Researcher: The target is 8-oxo-dGTP diphosphatase from Fusobacteriaceae.

Target sequence: MKKIIEVVGAILENPNGDIFCAMRPKDKTFPGMWEFPGGKIEEGEEPKRALEREIKEELNIDIRADKLFDEVQKEYEEFVIKLSTYNCTVLDFSEFKLIEHQEFKWMEKESLMTLDWVPTDIPTVEKLVKL

Starting minibinder: MLGSSRENRRRELIIELEMLGEQYNREYIRKKRRGEEIDEEKLKILKERGIAAYGLVARFFGRSEEEAVREAEKLTLEELMKKLKEAKEELKKQ

The two are predicted to dock like this:
């Protein structure tokens, strides 16, 4: 049975309904491609806590992970990636800093597909656009 | 996405190489076999991503990323995809 690697991602909205999108750094895989911020759930860690931790580490902001928005699985030869994205509430944006990503954008939902998304995020982007 | 540990970097590289292989099969191999029109711009982007991935693999193994990128730039897309498949097998042995 293949190992399941659990990953979480954040759907952050501003008051205008725009979606926070982040560009991956040049020195990582999928360089310059866009993603929802987030990361791996660590052993014994609850999904929502993992997401809140990752967002603090990557963006230096405090959020509350709310409702599960989408869940996608992709099977690879050695393992399965299970990506869970959550609608989030931004609790404090005052110390925002782009720590790991090279660029960010607040994007209108109808324009999301104009970005060059990491392939694993595309199903979730498509779901957002349909809303 | 998966974090900075060596095992997570290995897994991310394998993921990227598998997706590049899938894209190559879809955009070139299957279309060529079916006589369908090839989207040359998509193949150009695929090659650019493959070159970058080859450099990241070199760095993972402690080799010069810059030299690997220059090597990959000299390859045809077919040659590059073969090299990436070999690199994936090497990563899986780690």

Modeller: All structures and binding outcomes here are computed predictions, not assay measurements.

Researcher: With the starting design as the template, what does K88Y do in helix 4?

Modeller: It is expected to reduce affinity, so K88 stays. The lysine forms a salt bridge with target E77, which uncharged tyrosine cannot make. The mutant's pose is uncertain, however, so that explanation is tentative.

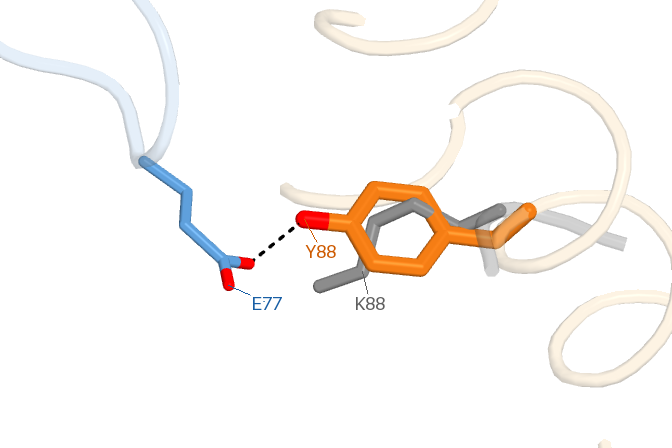
K88Y beside target E77, with the old side chain in gray, the new one in orange and target residues in blue. Dashes in these pictures mark polar contacts in a single prediction; a bond that most other predictions lack is treated as absent in the text.

Researcher: What about I15M, in helix 1?

Modeller: This mutant is predicted to bind much more tightly and becomes the template. Both side chains nestle against target F30, Y76, F79 and I81. Since the partners are unchanged, I infer that flexible, unbranched methionine fits this hydrophobic patch better. Elsewhere, binder M19 gains contact with target M33, while binder R59 stops resting against target D27.

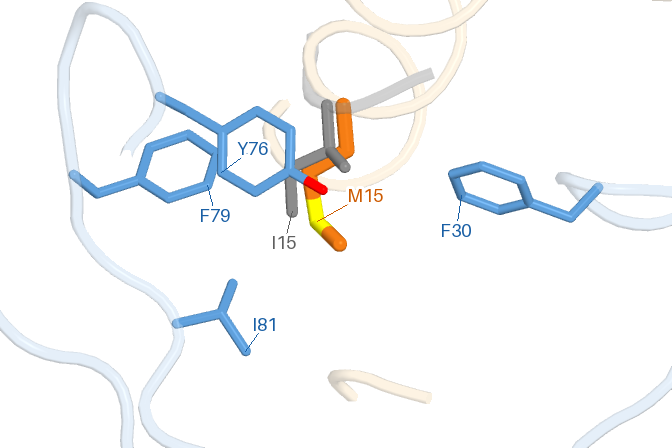
I15M with target F30, Y76, F79 and I81.

Researcher: And E16F, next door?

Modeller: It is expected to enhance affinity greatly and is carried forward. Glutamate lies against target T29 and F30 and hydrogen-bonds to the F30 backbone. Phenylalanine gives up that bond but keeps both neighbours and reaches target P31. Aromatic rings pack well against proline, which may explain the gain.

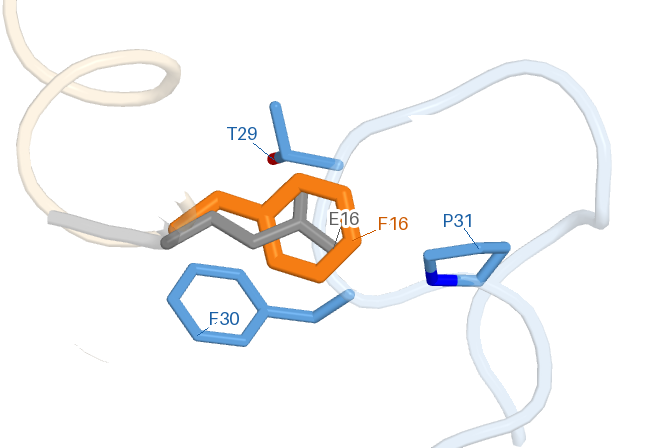
E16F with target T29, F30 and P31.

Researcher: How does E12I fare, a turn earlier in the helix?

Modeller: Predicted binding is far weaker, and the template keeps E12. The glutamate makes a salt bridge with target R24, and both touches and hydrogen-bonds to target T29. The mutant cannot be placed reliably, but isoleucine can make neither polar interaction, a likely reason for the loss.

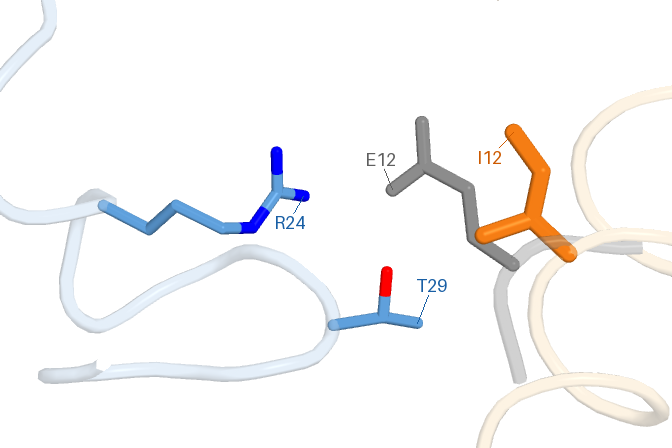
E12I with target R24 and T29.

Researcher: What happens with I14L, also in helix 1?

Modeller: That edit is expected to help, and it joins I15M+E16F in the template. Either side chain only grazes target E78 and F79, so the contacts do not explain the gain.

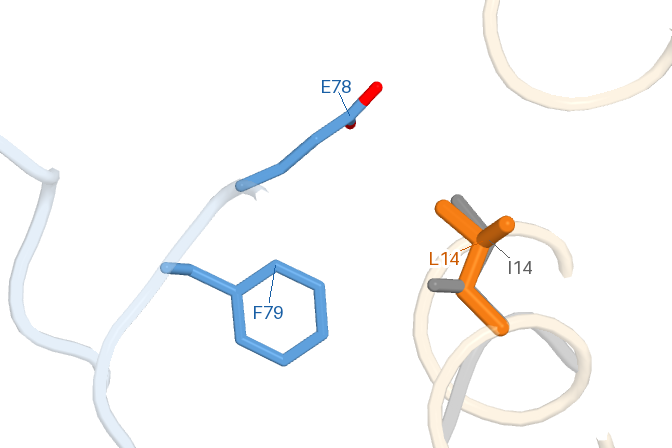
I14L with target E78 and F79.

Researcher: Back at position 16, what does F16N do?

Modeller: The mutant is predicted to bind much more weakly, so F16 stays. Asparagine touches target T29 and F30 and restores the hydrogen bond to the F30 backbone, but misses P31. Binder L56 also loses contact with target K28. A new salt bridge from binder E22 to target K74 apparently cannot compensate.

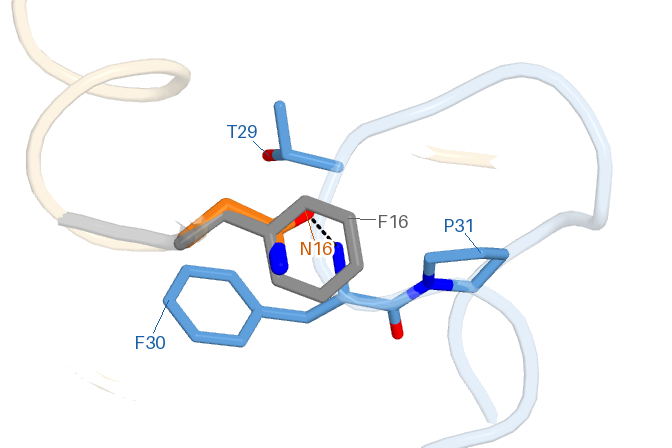
F16N with target T29, F30 and P31.

Researcher: What about R11I in helix 1?

Modeller: Predicted affinity is about the same, and the template is unchanged. Arginine leans on target K3, I5 and F79, with its positive charge close to target K3 and K40. Isoleucine removes that repulsion but touches only I5 and F79, and binder L2 loses contact with target I81. These effects may cancel.

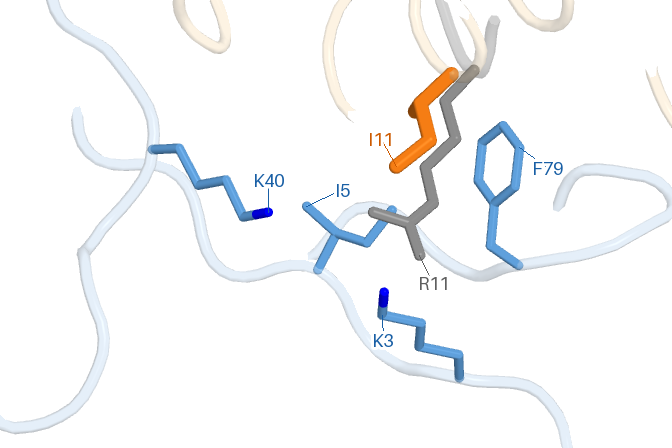
R11I with target K3, I5, K40 and F79.

Researcher: And R11L?

Modeller: No real change in binding is expected, so it is not adopted. Leucine likewise keeps target I5 and F79 and removes the charge repulsion, while binder L2 parts from target I81. Where the side chain branches seems unimportant here.

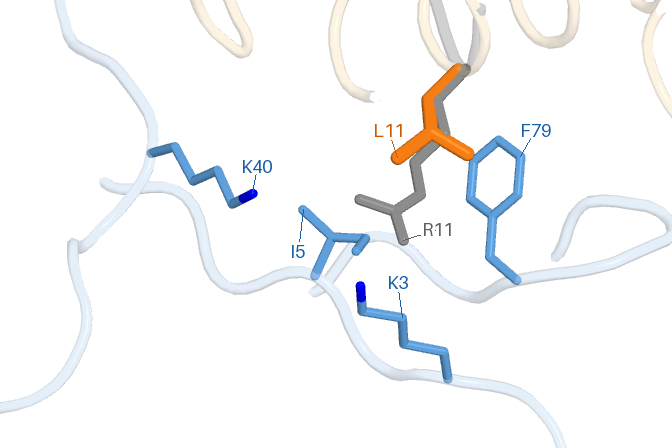
R11L with target K3, I5, K40 and F79.

Researcher: What does N8A do, early in helix 1?

Modeller: It is expected neither to help nor to hurt, and N8 remains. Asparagine hydrogen-bonds to target K40, whereas alanine has no lasting contact with the target. The bond appears to add little, perhaps because water can replace it.

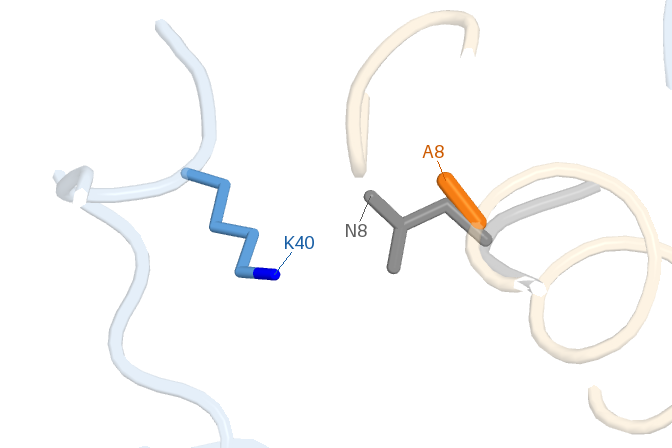
N8A with target K40.

Researcher: In helix 2, how does L56A compare?

Modeller: It is predicted to bind more weakly than the template and is set aside. Leucine rests against the target loop at K28 and T29. Alanine makes no persistent contact, probably because it is too short to reach.

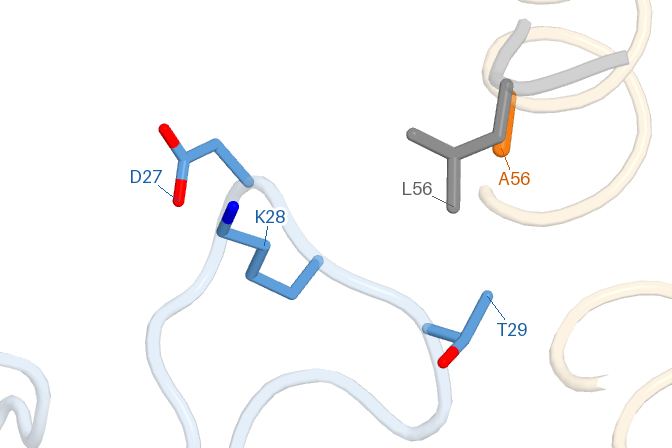
L56A with target D27, K28 and T29.

Researcher: What about alanine at position 11, R11A?

Modeller: Expected affinity holds about level, so R11 stays. Of arginine's partners, alanine retains only target F79, and binder L2 again loses target I81. Side-chain bulk seems to matter little here, or relief from the nearby target lysines offsets the lost packing.

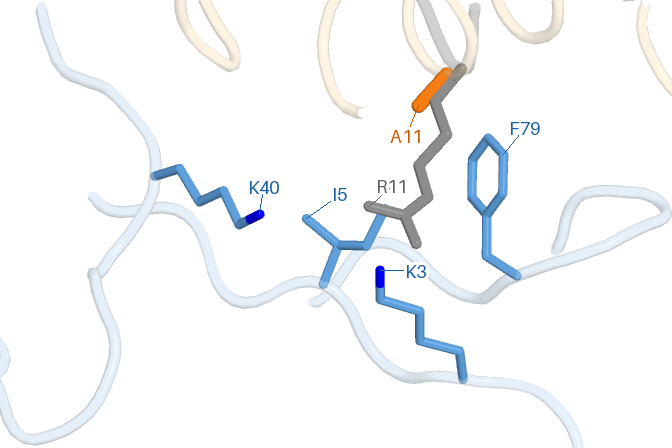
R11A with target K3, I5, K40 and F79.

Researcher: How does L56R fare?

Modeller: It is expected to hurt badly, and L56 is retained. Arginine hydrogen-bonds to the backbone of target K26, D27 and K28 and lies against D27, but gives up leucine's packing with K28 and T29. Together with L56A, this suggests that the nonpolar fit matters. The new bonds may not repay the cost of stripping water from a charged group.

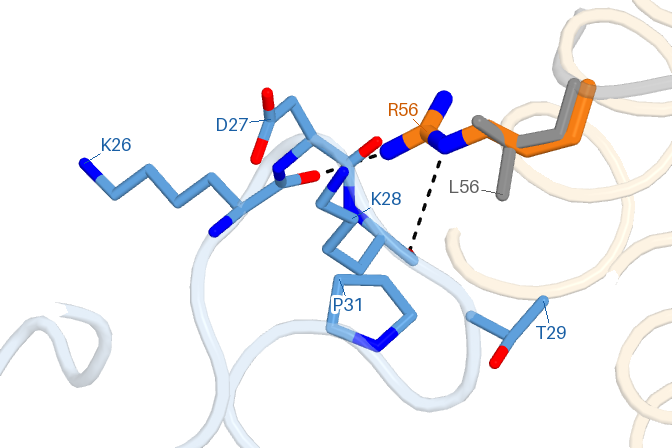
L56R with target K26, D27, K28, T29 and P31.

Researcher: And E18H, in helix 1?

Modeller: This mutant is predicted to bind about as tightly as the template, which stands. Glutamate contacts target Y76 and E77 and hydrogen-bonds to the E77 backbone, though their negative charges sit close. Histidine keeps only Y76, and the salt bridge from binder K88 to target E77 disappears. Reduced repulsion may balance those losses, since binder E89 also no longer crowds target E77, nor binder R11 target K40. Losing the K88 bridge is tolerated here, so that loss may not fully explain K88Y.

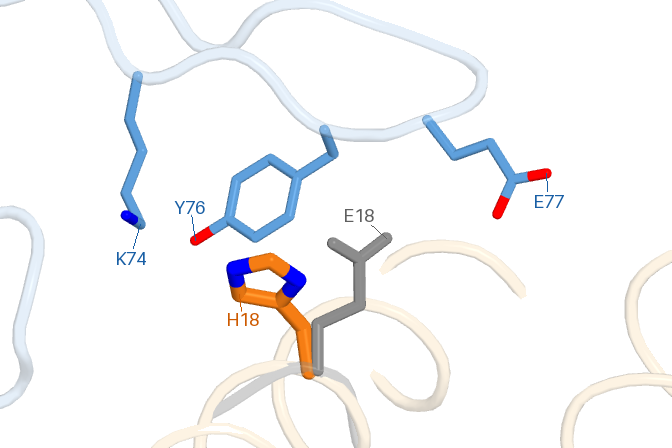
E18H with target K74, Y76 and E77.

Researcher: What does L13I do in the same helix?

Modeller: It leaves predicted binding essentially unchanged and is not kept. Leucine sits against target T29, while isoleucine only brushes it, suggesting that this contact is dispensable.

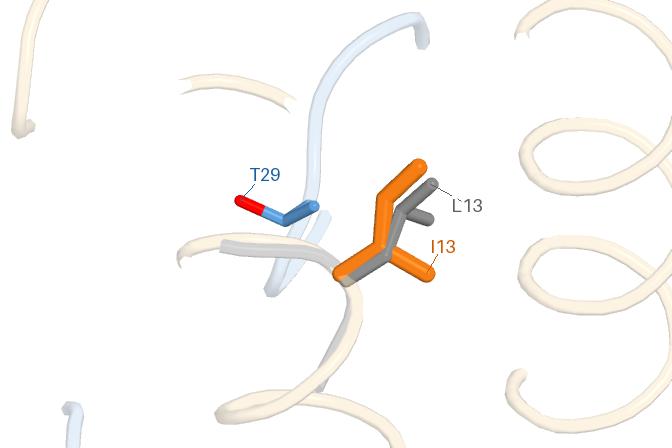
L13I with target T29.

Researcher: What about F16Q?

Modeller: The edit is expected to reduce affinity, so the template keeps F16. Like asparagine, glutamine touches target T29 and F30 and bonds to the F30 backbone, while binder E22 pairs with target K74. The likely cost is again the lost contact with target P31, along with that between binder L56 and target K28.

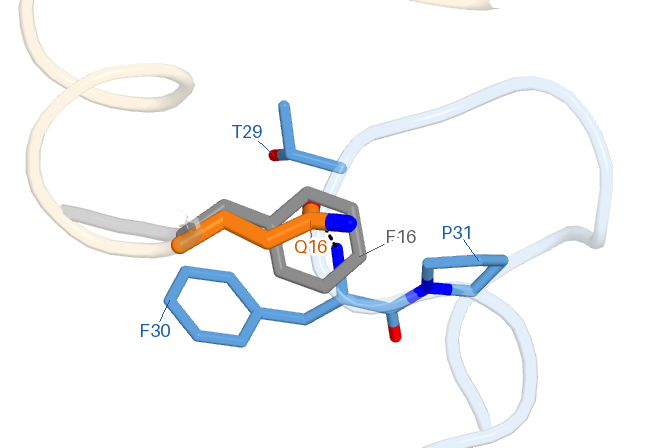
F16Q with target T29, F30 and P31.

Researcher: How does R49Y, in helix 2, turn out?

Modeller: Much weaker binding is predicted, and R49 stays. Arginine lies along target M33 and forms a salt bridge with target D116. Tyrosine lacks the charge for that pairing, a plausible cause, although the mutant has no dependable pose to confirm it.

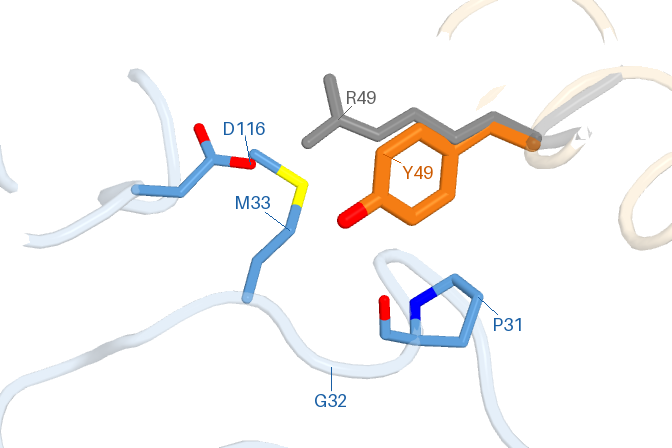
R49Y laid onto the template's pose, with target P31, G32, M33 and D116.

Researcher: And R59N, further along that helix?

Modeller: Affinity is expected to stay much the same, and the template is unchanged. Arginine hydrogen-bonds to the backbone of target D27, while the shorter asparagine finds no stable partner on the target. That bond seems to contribute little.

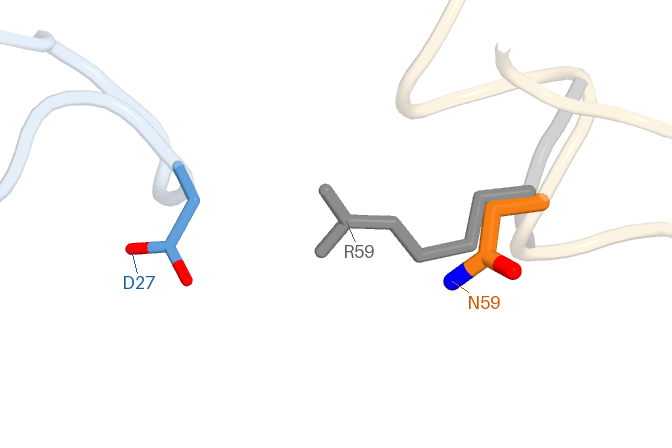
R59N with target D27.

Researcher: What happens with R59L?

Modeller: It too is predicted to be neutral and is not adopted. Leucine loses the bond to target D27 and makes no lasting contact in its place. With polar and nonpolar replacements both tolerated, this position looks peripheral.

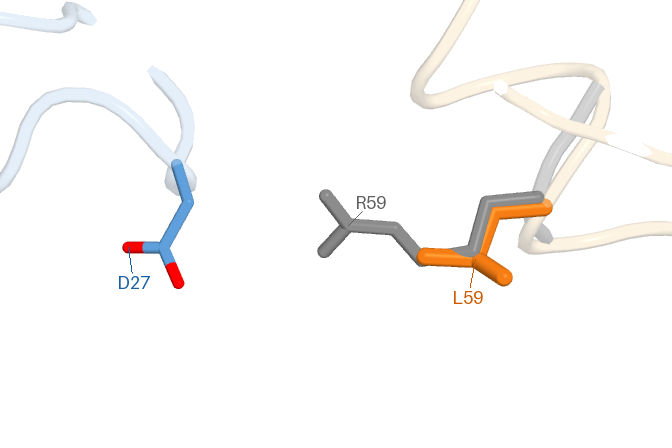
R59L with target D27.

Researcher: What does F16L do?

Modeller: The mutant is predicted to bind far more weakly, so F16 remains. Leucine keeps target T29 and F30 but misses P31, and binder L56 loses target K28. Asparagine and glutamine share those losses, which suggests that the ring's size and shape matter beyond hydrophobicity alone.

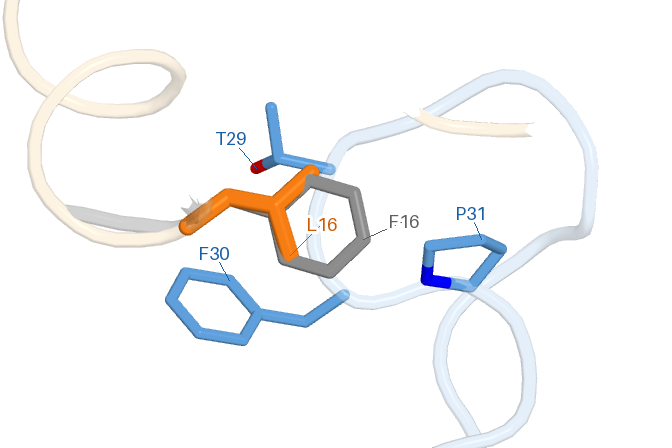
F16L with target T29, F30 and P31.

Researcher: Which design is best overall?

Modeller: The template carrying I14L+I15M+E16F. It is predicted to bind much more tightly than the starting design, and its interface is modelled with confidence.

Final sequence: MLGSSRENRRRELLMFLEMLGEQYNREYIRKKRRGEEIDEEKLKILKERGIAAYGLVARFFGRSEEEAVREAEKLTLEELMKKLKEAKEELKKQ

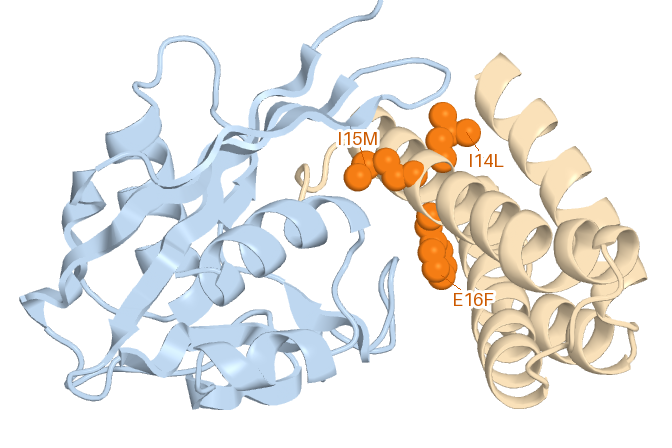
The final complex, with the target in pale blue, the binder in pale orange and the side chains of I14L+I15M+E16F as orange spheres.

Researcher: What does this target want from a binder?

Modeller: The predictions favor a hydrophobic centre on binder helix 1: methionine at 15 against target F30, Y76, F79 and I81, and phenylalanine at 16 across target T29, F30 and P31. They also favor leucine at 56 against target K28 and T29, and leucine over isoleucine at 14, for no evident contact reason.

Around that centre, they favor complementary charges: binder E12 with target R24, binder R49 with target D116 and, less certainly, binder K88 with target E77. Binder positions 8, 11, 13, 18 and 59 tolerate the replacements tried.

They argue against isoleucine at 12, tyrosine at 49 or 88, smaller or polar side chains at 16, and alanine or arginine at 56. At both 16 and 56, close packing against the target loop is predicted to serve better than hydrogen bonds to its backbone.